# Mutating an antibody Fv against CbiX

The target is the cobalamin biosynthesis protein CbiX from Oceanospirillum: MQQQKKVLVLLAHGSRDPRWQEPFHQLTQQITESQNNPVYLAFMELCSPSLEEVVAQVDSQQYQQLEIIPLFFSAGRHLRHDVPQQIEELARKYPQLSIHLQGPIGLHPKMTQTLTELIQDM

The starting Fv, with heavy and light chains each numbered sequentially: VH: EVQLVESGGGLVQPGGSLRLSCAASGYDFDISIINWVRQAPGKGLEWVGRIYTKSGFAQYSGKFKGRFTISADTSKNTAYLQMNSLRAEDTAVYYCARLGPYEFFPERVWGQGTLVTVSS VL: DIQMTQSPSSLSASVGDRVTITCRSSQSLLSVVGNNYLEWYQQKPGKAPKLLIYKASSLESGVPSRFSGSGSGTDFTLTISSLQPEDFATYYCFQIYSNVLTFGQGTKVEIK

The two are predicted to dock like this:
């Protein structure tokens, strides 16, 4: 069976400070190099690109799946209110895309385990 | 506790219309997705559609060809299924349900169902 | 739309038997973080469906451990390790991966 093509979107809070942004650009590059799906970085606010701007660049005739990976430690107000709102708008505008909002990466069991191990070594 | 309660089912003639209600409680209705699922007597489960309750954006199974409309009223914490041009094959128990996504709404909730009978 | 095909459509088994039900999707249900967007429901006559398994293999709270789910991508299995009289029901697989959600056609389990 043929798997539909996917785009990955890393979603960060955002900052006007480029130094705040740079670690996320570096992470995006590293993830891009580790696998075959296209990877984009988007920000909730305060800097470009936004989630909408990233999705507008996706060729919906080539890609059918969009996976959003929030680079957050918990499901705060952004993930409970603002991101779902943006996804509703995107689903209306791009009905051919299946948009998947993943839970915050910080709550992933592997992330929790890694943080625990790092703190134990301090 | 999250609860969903359907109402509005009953007997209706072919060609008629009926509006079902799904009253929600125990969570923030403004940021939810409510699904409608039906089951004809002796048959399997069939997804009808869903609504993003804040925006009013709805998605449907293509089978219903625009005869059904899903809407929501956030001031009443209620979703609706408007059924028009009803046919005998629309006879079913209709459920409303919260079916995901897990990351935001981990609790699965189903209503008790409401029976719609389309018969002359 | 994603088609969901269950097998068998029905089965009869004795209390204590091991029962397996399969479900095949027309597209992969696997996310990039390793979640399979596949659920298993149990439904008894006159009642709403009850979630048994989510994310293909995670057991819902309060569901007996004799139920398990396995598989990934397009091929999934529900297993009942030792069938009990209360397990007489119809079982559905359900995908929540696409914008249009779909159930399998159901598998009726009869206990004799």
């Amino acid at each position: 069976m043929q798997q539909q093509k996917k785009v990955l979107v890393l979603l960060a809070h955002g900052s006007r400070d480029p130094r705040w942004q740079e670690p996320f650009h570096q992470l995006t590059q590293q993830i891009t190099e580790s696998q075959n799906n296209p990877v984009y970085l988007a920000f909730m606010e305060l800097c470009s690109p936004s989630l909408e701007e990233v999705v507008a660049q996706v060729d919906s005739q080539q890609y059918q799946q969009l996976e959003i990976i929030p680079l957050f430690f918990s499901a705060g107000r952004h993930l409970r209110h603002d991101v779902p709102q943006q996804i509703e708008e995107l689903a209306r505008k791009y009905p051919q895309l299946s948009i998947h909002l993943q839970g915050p990466i910080g709550l992933h069991p592997k992330m929790t385990q890694t943080l625990t191990e790092l703190i134990q070594d301090m | 506790e999250v609860q969903l309660v359907e109402s509005g089912g009953g007997l209706v003639q072919p060609g008629g219309s009926l509006r079902l209600s799904c009253a929600a409680s125990g969570y923030d209705f403004d940021i939810s997705i409510i699904n409608w699922v039906r089951q004809a007597p002796g048959k399997g489960l069939e997804w009808v559609g869903r609504i993003y309750t804040k925006s009013g954006f709805a998605q449907y199974s293509g089978k219903f060809k625009g005869r059904f409309t899903i809407s929501a009223d956030t001031s009443k914490n209620t979703a609706y299924l408007q059924m028009n041009s009803l046919r005998a094959e629309d006879t079913a128990v209709y459920y409303c349900a919260r079916l995901g996504p897990y990351e935001f709404f981990p609790e699965r909730v189903w209503g008790q169902g409401t029976l719609v009978t389309v018969s002359s | 739309d994603i088609q969901m095909t269950q097998s068998p459509s029905s089965l009869s088994a004795s209390v204590g038997d091991r029962v397996t039900i399969t479900c095949r999707s027309s597209q992969s249900l696997l996310s990039v973080v390793g979640n399979n967007y596949l659920e298993w429901y149990q439904q008894k006559p006159g009642k709403a469906p009850k979630l048994l398994i989510y994310k293909a293999s995670s057991l819902e709270s309060g569901v007996p451990s004799r139920f398990s789910g396995s598989g990934s991508g397009t091929d999934f299995t529900l297993t009942i390790s030792s069938l009990q009289p209360e397990d007489f029901a119809t079982y559905y697989c359900f995908q929540i991966y696409s914008n249009v959600l779909t159930f399998g056609q159901g598998t009726k389990v009869e206990i004799k």

Every structure and outcome here is a computed prediction, with no laboratory measurement behind it.

1. Light V32Y and Y97W are tried on the starting design, the first incumbent. V32, in CDR-L1, packs against target L8 and E67; Y97, in CDR-L3, packs against target Q65 and H100 and hydrogen-bonds to H100 through its backbone. The pair is predicted to destabilize the complex greatly. No reliable pose emerges; either larger side chain may crowd the target's strands.

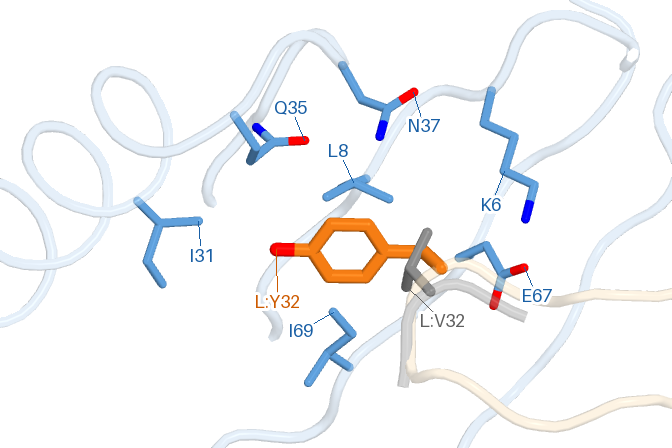
Light V32Y overlaid on the incumbent's pose near target L8 and E67, with the old side chain gray, the new one orange and target residues blue. Throughout, dashed lines are the polar contacts of just the one model drawn; a bond that most other predictions lack is treated as absent in the text.

2. Light S28N changes a CDR-L1 residue without steady target contact, and light N99E replaces a CDR-L3 hydrogen bond partner of the target L97 backbone. Strong destabilization is predicted. The binding mode is unclear, but glutamate lacks asparagine's donor group and might lose that bond.

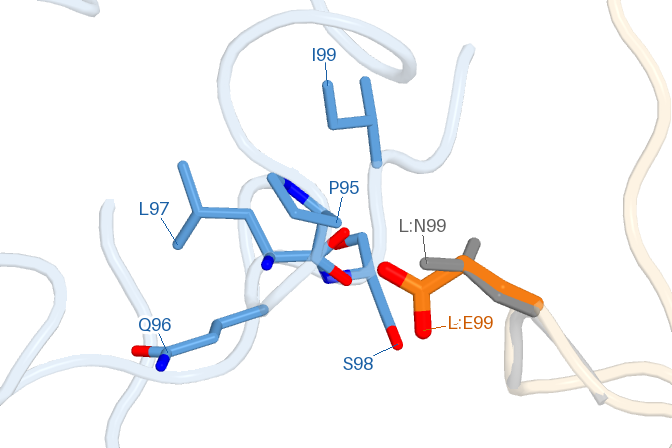
Light N99E overlaid on the incumbent's pose near target P95 and L97.

3. Heavy F104Y adds a hydroxyl to a CDR-H3 ring lying against target L79 and L101. Light S31P replaces a serine grazing target K6, E67 and Q102. Together they are predicted to destabilize the complex severely. The variant cannot be placed reliably; proline may distort CDR-L1, or the hydroxyl may suit the leucines poorly.

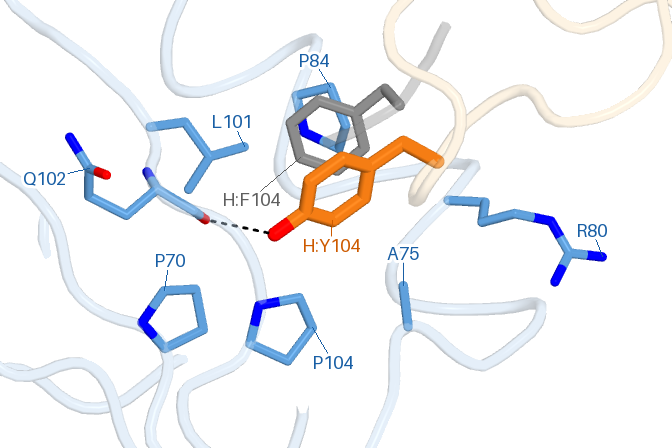
Heavy F104Y near target A75, R80 and L101.

4. Heavy Y52R and F57R replace CDR-H2 rings that rest on a target helix, Y52 on E88 and F57 on A91 and R92. The mutations are predicted to destabilize the complex. Although the pose is uncertain, arginine may replace flat aromatic packing poorly, and target R92 could repel it.

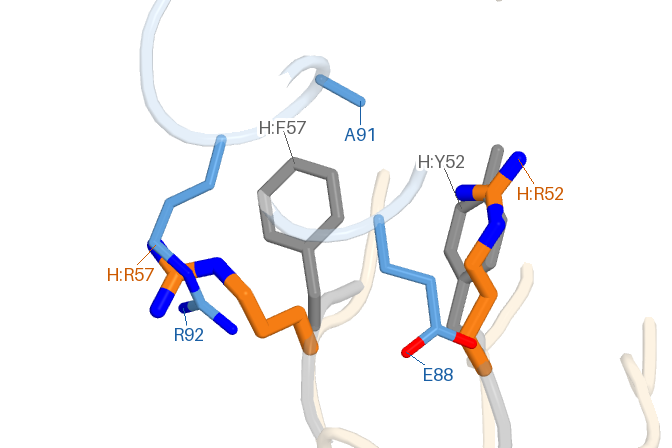
Heavy Y52R and F57R overlaid on the incumbent's pose near target E88, A91 and R92.

5. Light S31D puts a charge where serine brushes target K6, E67 and Q102, while light Y37F removes the hydroxyl from a CDR-L1 tyrosine hydrogen-bonded to Q102. The complex is predicted to be much less stable. No dependable pose results; loss of that bond and repulsion from E67 are both plausible causes.

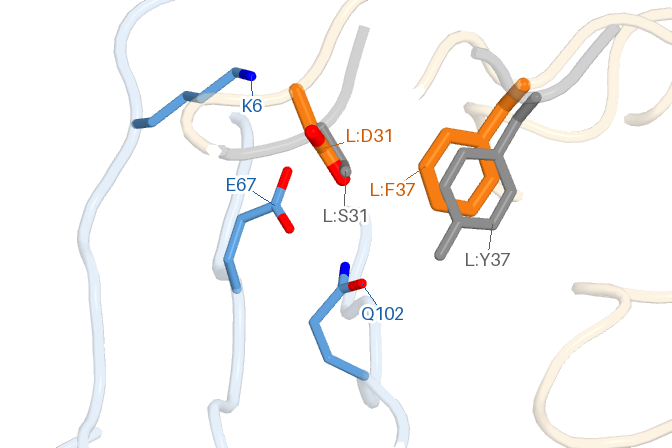
Light S31D and Y37F overlaid on the incumbent's pose near target K6, E67 and Q102.

6. Heavy E103D shortens a side chain packed against target Q102 and G103, and light S98D replaces a serine just touching target S98. This pair is predicted to stabilize the complex and becomes the incumbent. Both aspartates make only faint contact, but heavy Y102 now packs on target P84 and L101, and heavy F105 on target R80. CDR-H3 may be seated better, though neither mutation can be credited alone.

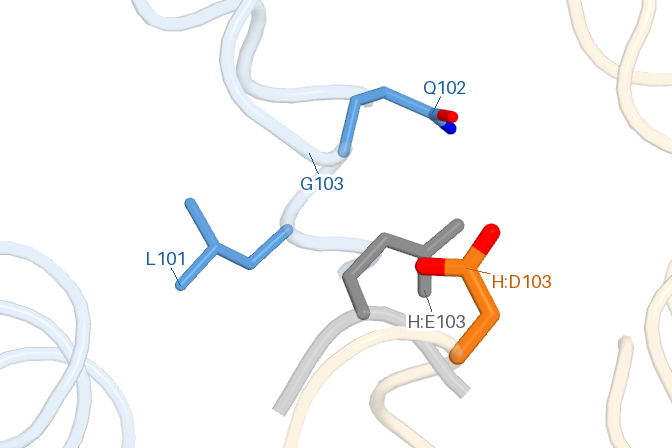
Heavy E103D near target L101, Q102 and G103.

7. Light V33Q and Y37K come next. V33 lies against target I69 and Q102, with a backbone hydrogen bond to target H108; Y37 packs on target H100 and bonds to Q102. A large destabilization is predicted. The pose is unresolved, but flexible polar side chains probably replace the valine and the ring poorly.

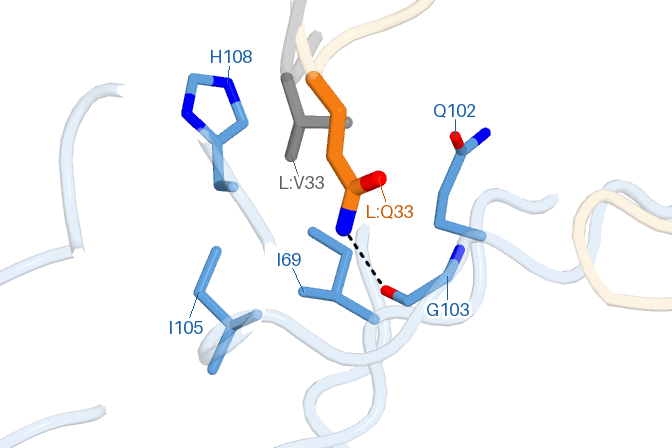
Light V33Q near target I69, Q102 and H108.

8. Light V32Y returns, with light I96L. V32 packs on target L8 and E67, its backbone bonding to E67, while I96 skims target H100. The pair is predicted to destabilize the complex sharply. Again no trustworthy pose appears. Tyrosine's bulk at light 32, shared with trial 1, is the likelier cause, though it is never tested alone.

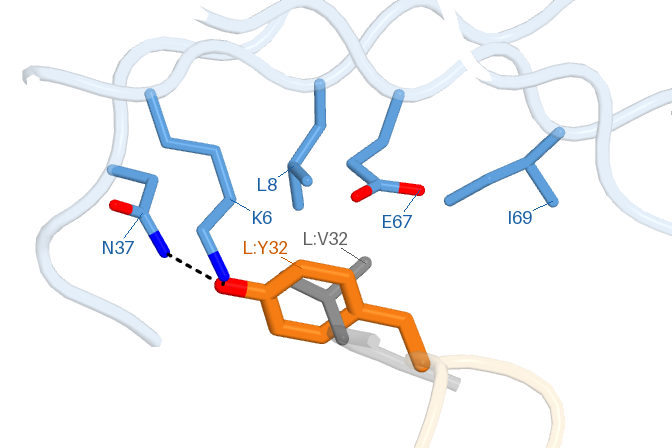
Light V32Y near target L8, N37 and E67.

9. Heavy Y52P replaces the ring on target E88 and A91, and light Y37M the ring that meets target H100 and Q102. Predicted stability falls steeply. The geometry is uncertain, but proline could reshape CDR-H2, and methionine cannot reproduce tyrosine's hydrogen bond.

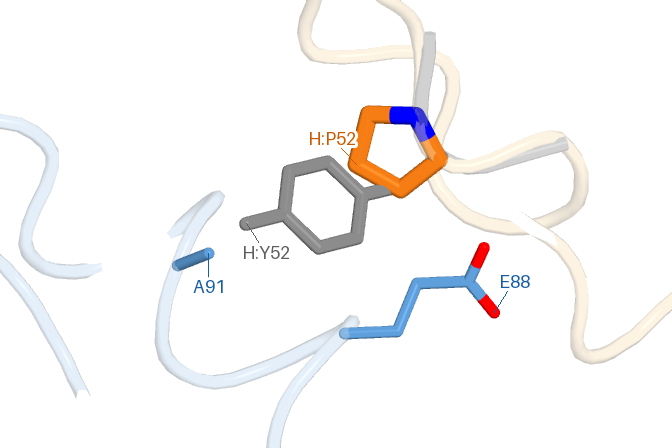
Heavy Y52P overlaid on the incumbent's pose near target E88 and A91.

10. Heavy Y52V and light Y37R revisit the same tyrosines and their contacts. These too are predicted to destabilize the complex greatly, leaving no credible pose. Valine may be too short to cover the helix, and arginine may not reproduce the ring's fit. Neither loss is isolated.

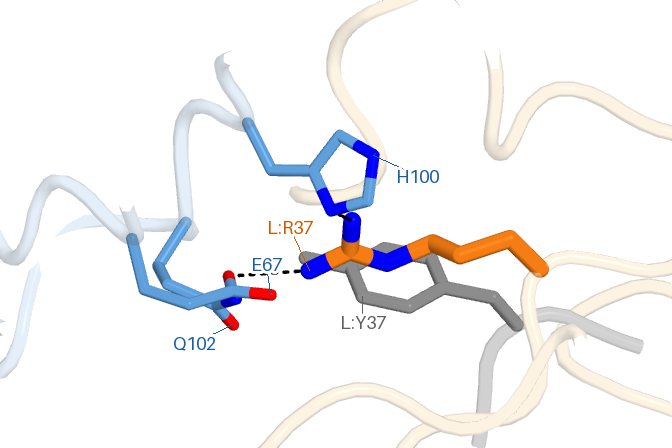
Light Y37R near target E67, H100 and Q102.

11. Heavy Q59D alters a CDR-H2 residue at the edge of target P95, and heavy Y102H a ring packed on target P84 and L101. The prediction is a major destabilization. With no settled pose, one can only suspect that the smaller, more polar histidine suits this hydrophobic patch poorly.

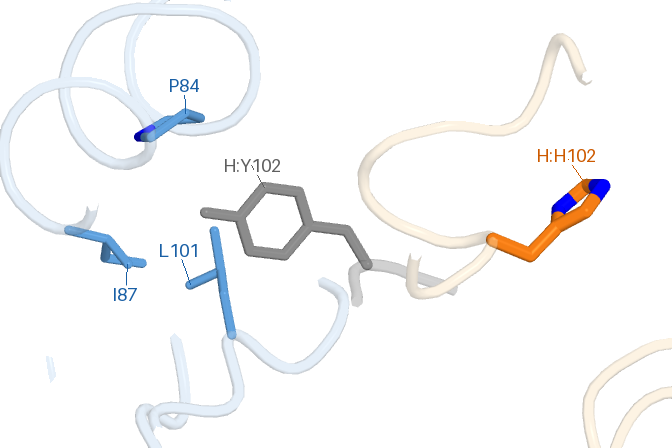
Heavy Y102H overlaid on the incumbent's pose near target P84, I87 and L101.

12. Heavy K54R changes a CDR-H2 residue whose backbone bonds to target E88, and heavy G100H a CDR-H3 residue with no lasting target contact. They are predicted to stabilize the complex, and both enter the incumbent. R54 keeps the bond and adds packing on target Q85, which may help, while heavy H100 still makes no steady contact. CDR-L1 also rearranges its contacts: light V32 and V33 lose backbone bonds but gain packing on target N37 and E67, respectively.

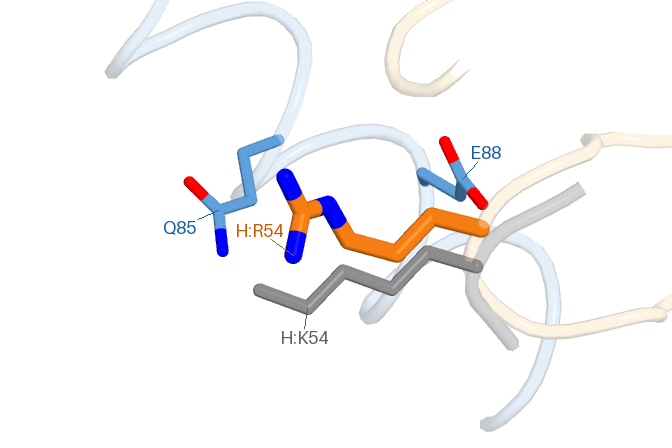
Heavy K54R near target Q85 and E88.

13. Heavy P101L replaces a proline grazing target H100 and L101. Light Y97I replaces a ring packed on target Q65, whose backbone bonds to target Q65, S98 and H100. Predicted stability is essentially unchanged, so the incumbent stays. The leucine remains peripheral, and isoleucine keeps the Q65 packing and the bonds to S98 and H100, suggesting that light 97 relies more on its backbone than on a ring.

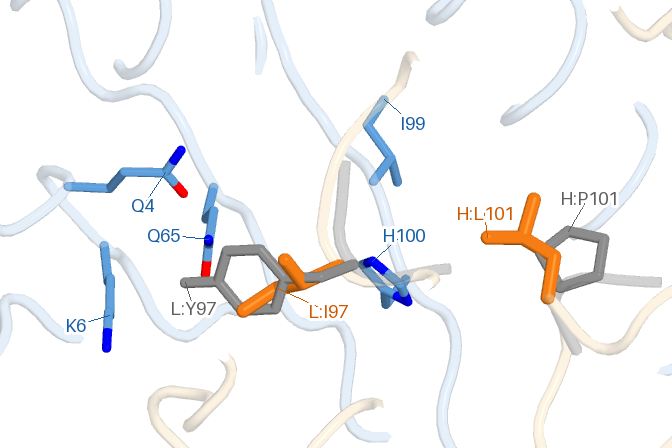
Light Y97I and heavy P101L near target Q65, I99 and H100.

14. Heavy F104Y is now paired with light I96Q. F104 packs against target A75, L79, L101, Q102 and G103, and the I96 backbone bonds to target H100. The predicted effect is about neutral, and neither is kept. Y104 packs on target A75 and P104, while Q96 only brushes H100. Tyrosine appears tolerable here, which points to light S31P in trial 3, although the background differs.

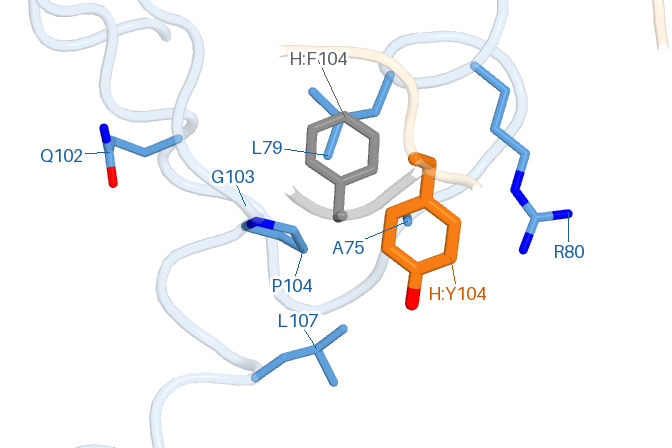
Heavy F104Y near target A75, L79 and P104.

15. Heavy R54H replaces the arginine touching target Q85 and E88, and heavy Y102F removes the hydroxyl from a ring on target I87 and L101. The pair is predicted to stabilize the complex and is kept. H54 hydrogen-bonds to Q85 and packs on Q85 and E88, while F102 adds target P84 to its contacts. Heavy T53 and S55 also gain bonds to E88. A closer fit along this helix may explain the gain, with credit unresolved between the mutations.

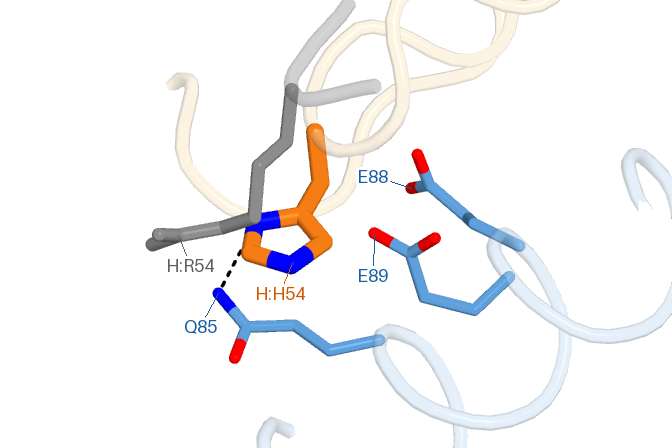
Heavy R54H near target Q85, E88 and E89.

This last incumbent is the best design, with a confidently modelled interface and far greater predicted stability than the start. It carries heavy K54H, G100H, Y102F and E103D, and light S98D: VH: EVQLVESGGGLVQPGGSLRLSCAASGYDFDISIINWVRQAPGKGLEWVGRIYTHSGFAQYSGKFKGRFTISADTSKNTAYLQMNSLRAEDTAVYYCARLHPFDFFPERVWGQGTLVTVSS VL: DIQMTQSPSSLSASVGDRVTITCRSSQSLLSVVGNNYLEWYQQKPGKAPKLLIYKASSLESGVPSRFSGSGSGTDFTLTISSLQPEDFATYYCFQIYDNVLTFGQGTKVEIK

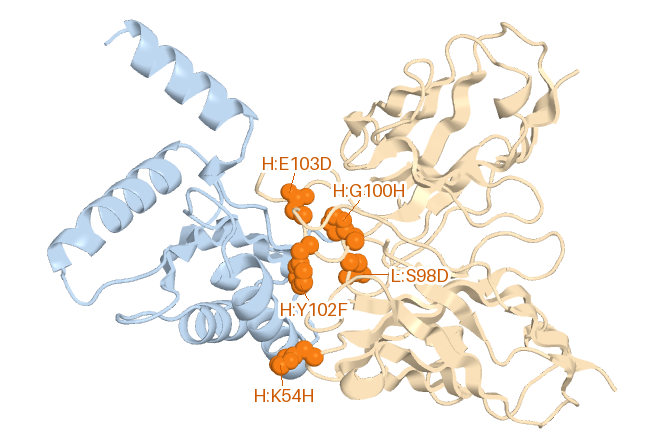
The final complex, with the target pale blue, the binder pale orange and side chains that differ from the start as orange spheres.

The predictions favor a heavy chain that covers the target's helical face with rings: Y52 and F57 over target E88, A91 and R92, F102 over target P84, I87 and L101, and F104 and F105 at target L79 and R80. Heavy 54 does well as a histidine bonding to target Q85, alongside CDR-H2 backbone bonds to E88, and heavy 103 as a short aspartate.

On the target's strands, they favor compact valines at light 32 and 33 against target L8, E67 and I69, tyrosine at light 37 bonding to target E67 and Q102, and asparagine at light 99 bonding to the target L97 backbone. Light 97 appears to accept tyrosine or isoleucine, with its backbone bonds preserved.

They argue against bulk at light 32, proline or aspartate at light 31, histidine at heavy 102, and replacing heavy Y52 or light Y37. Because every mutation comes with a partner, each of these preferences remains an inference.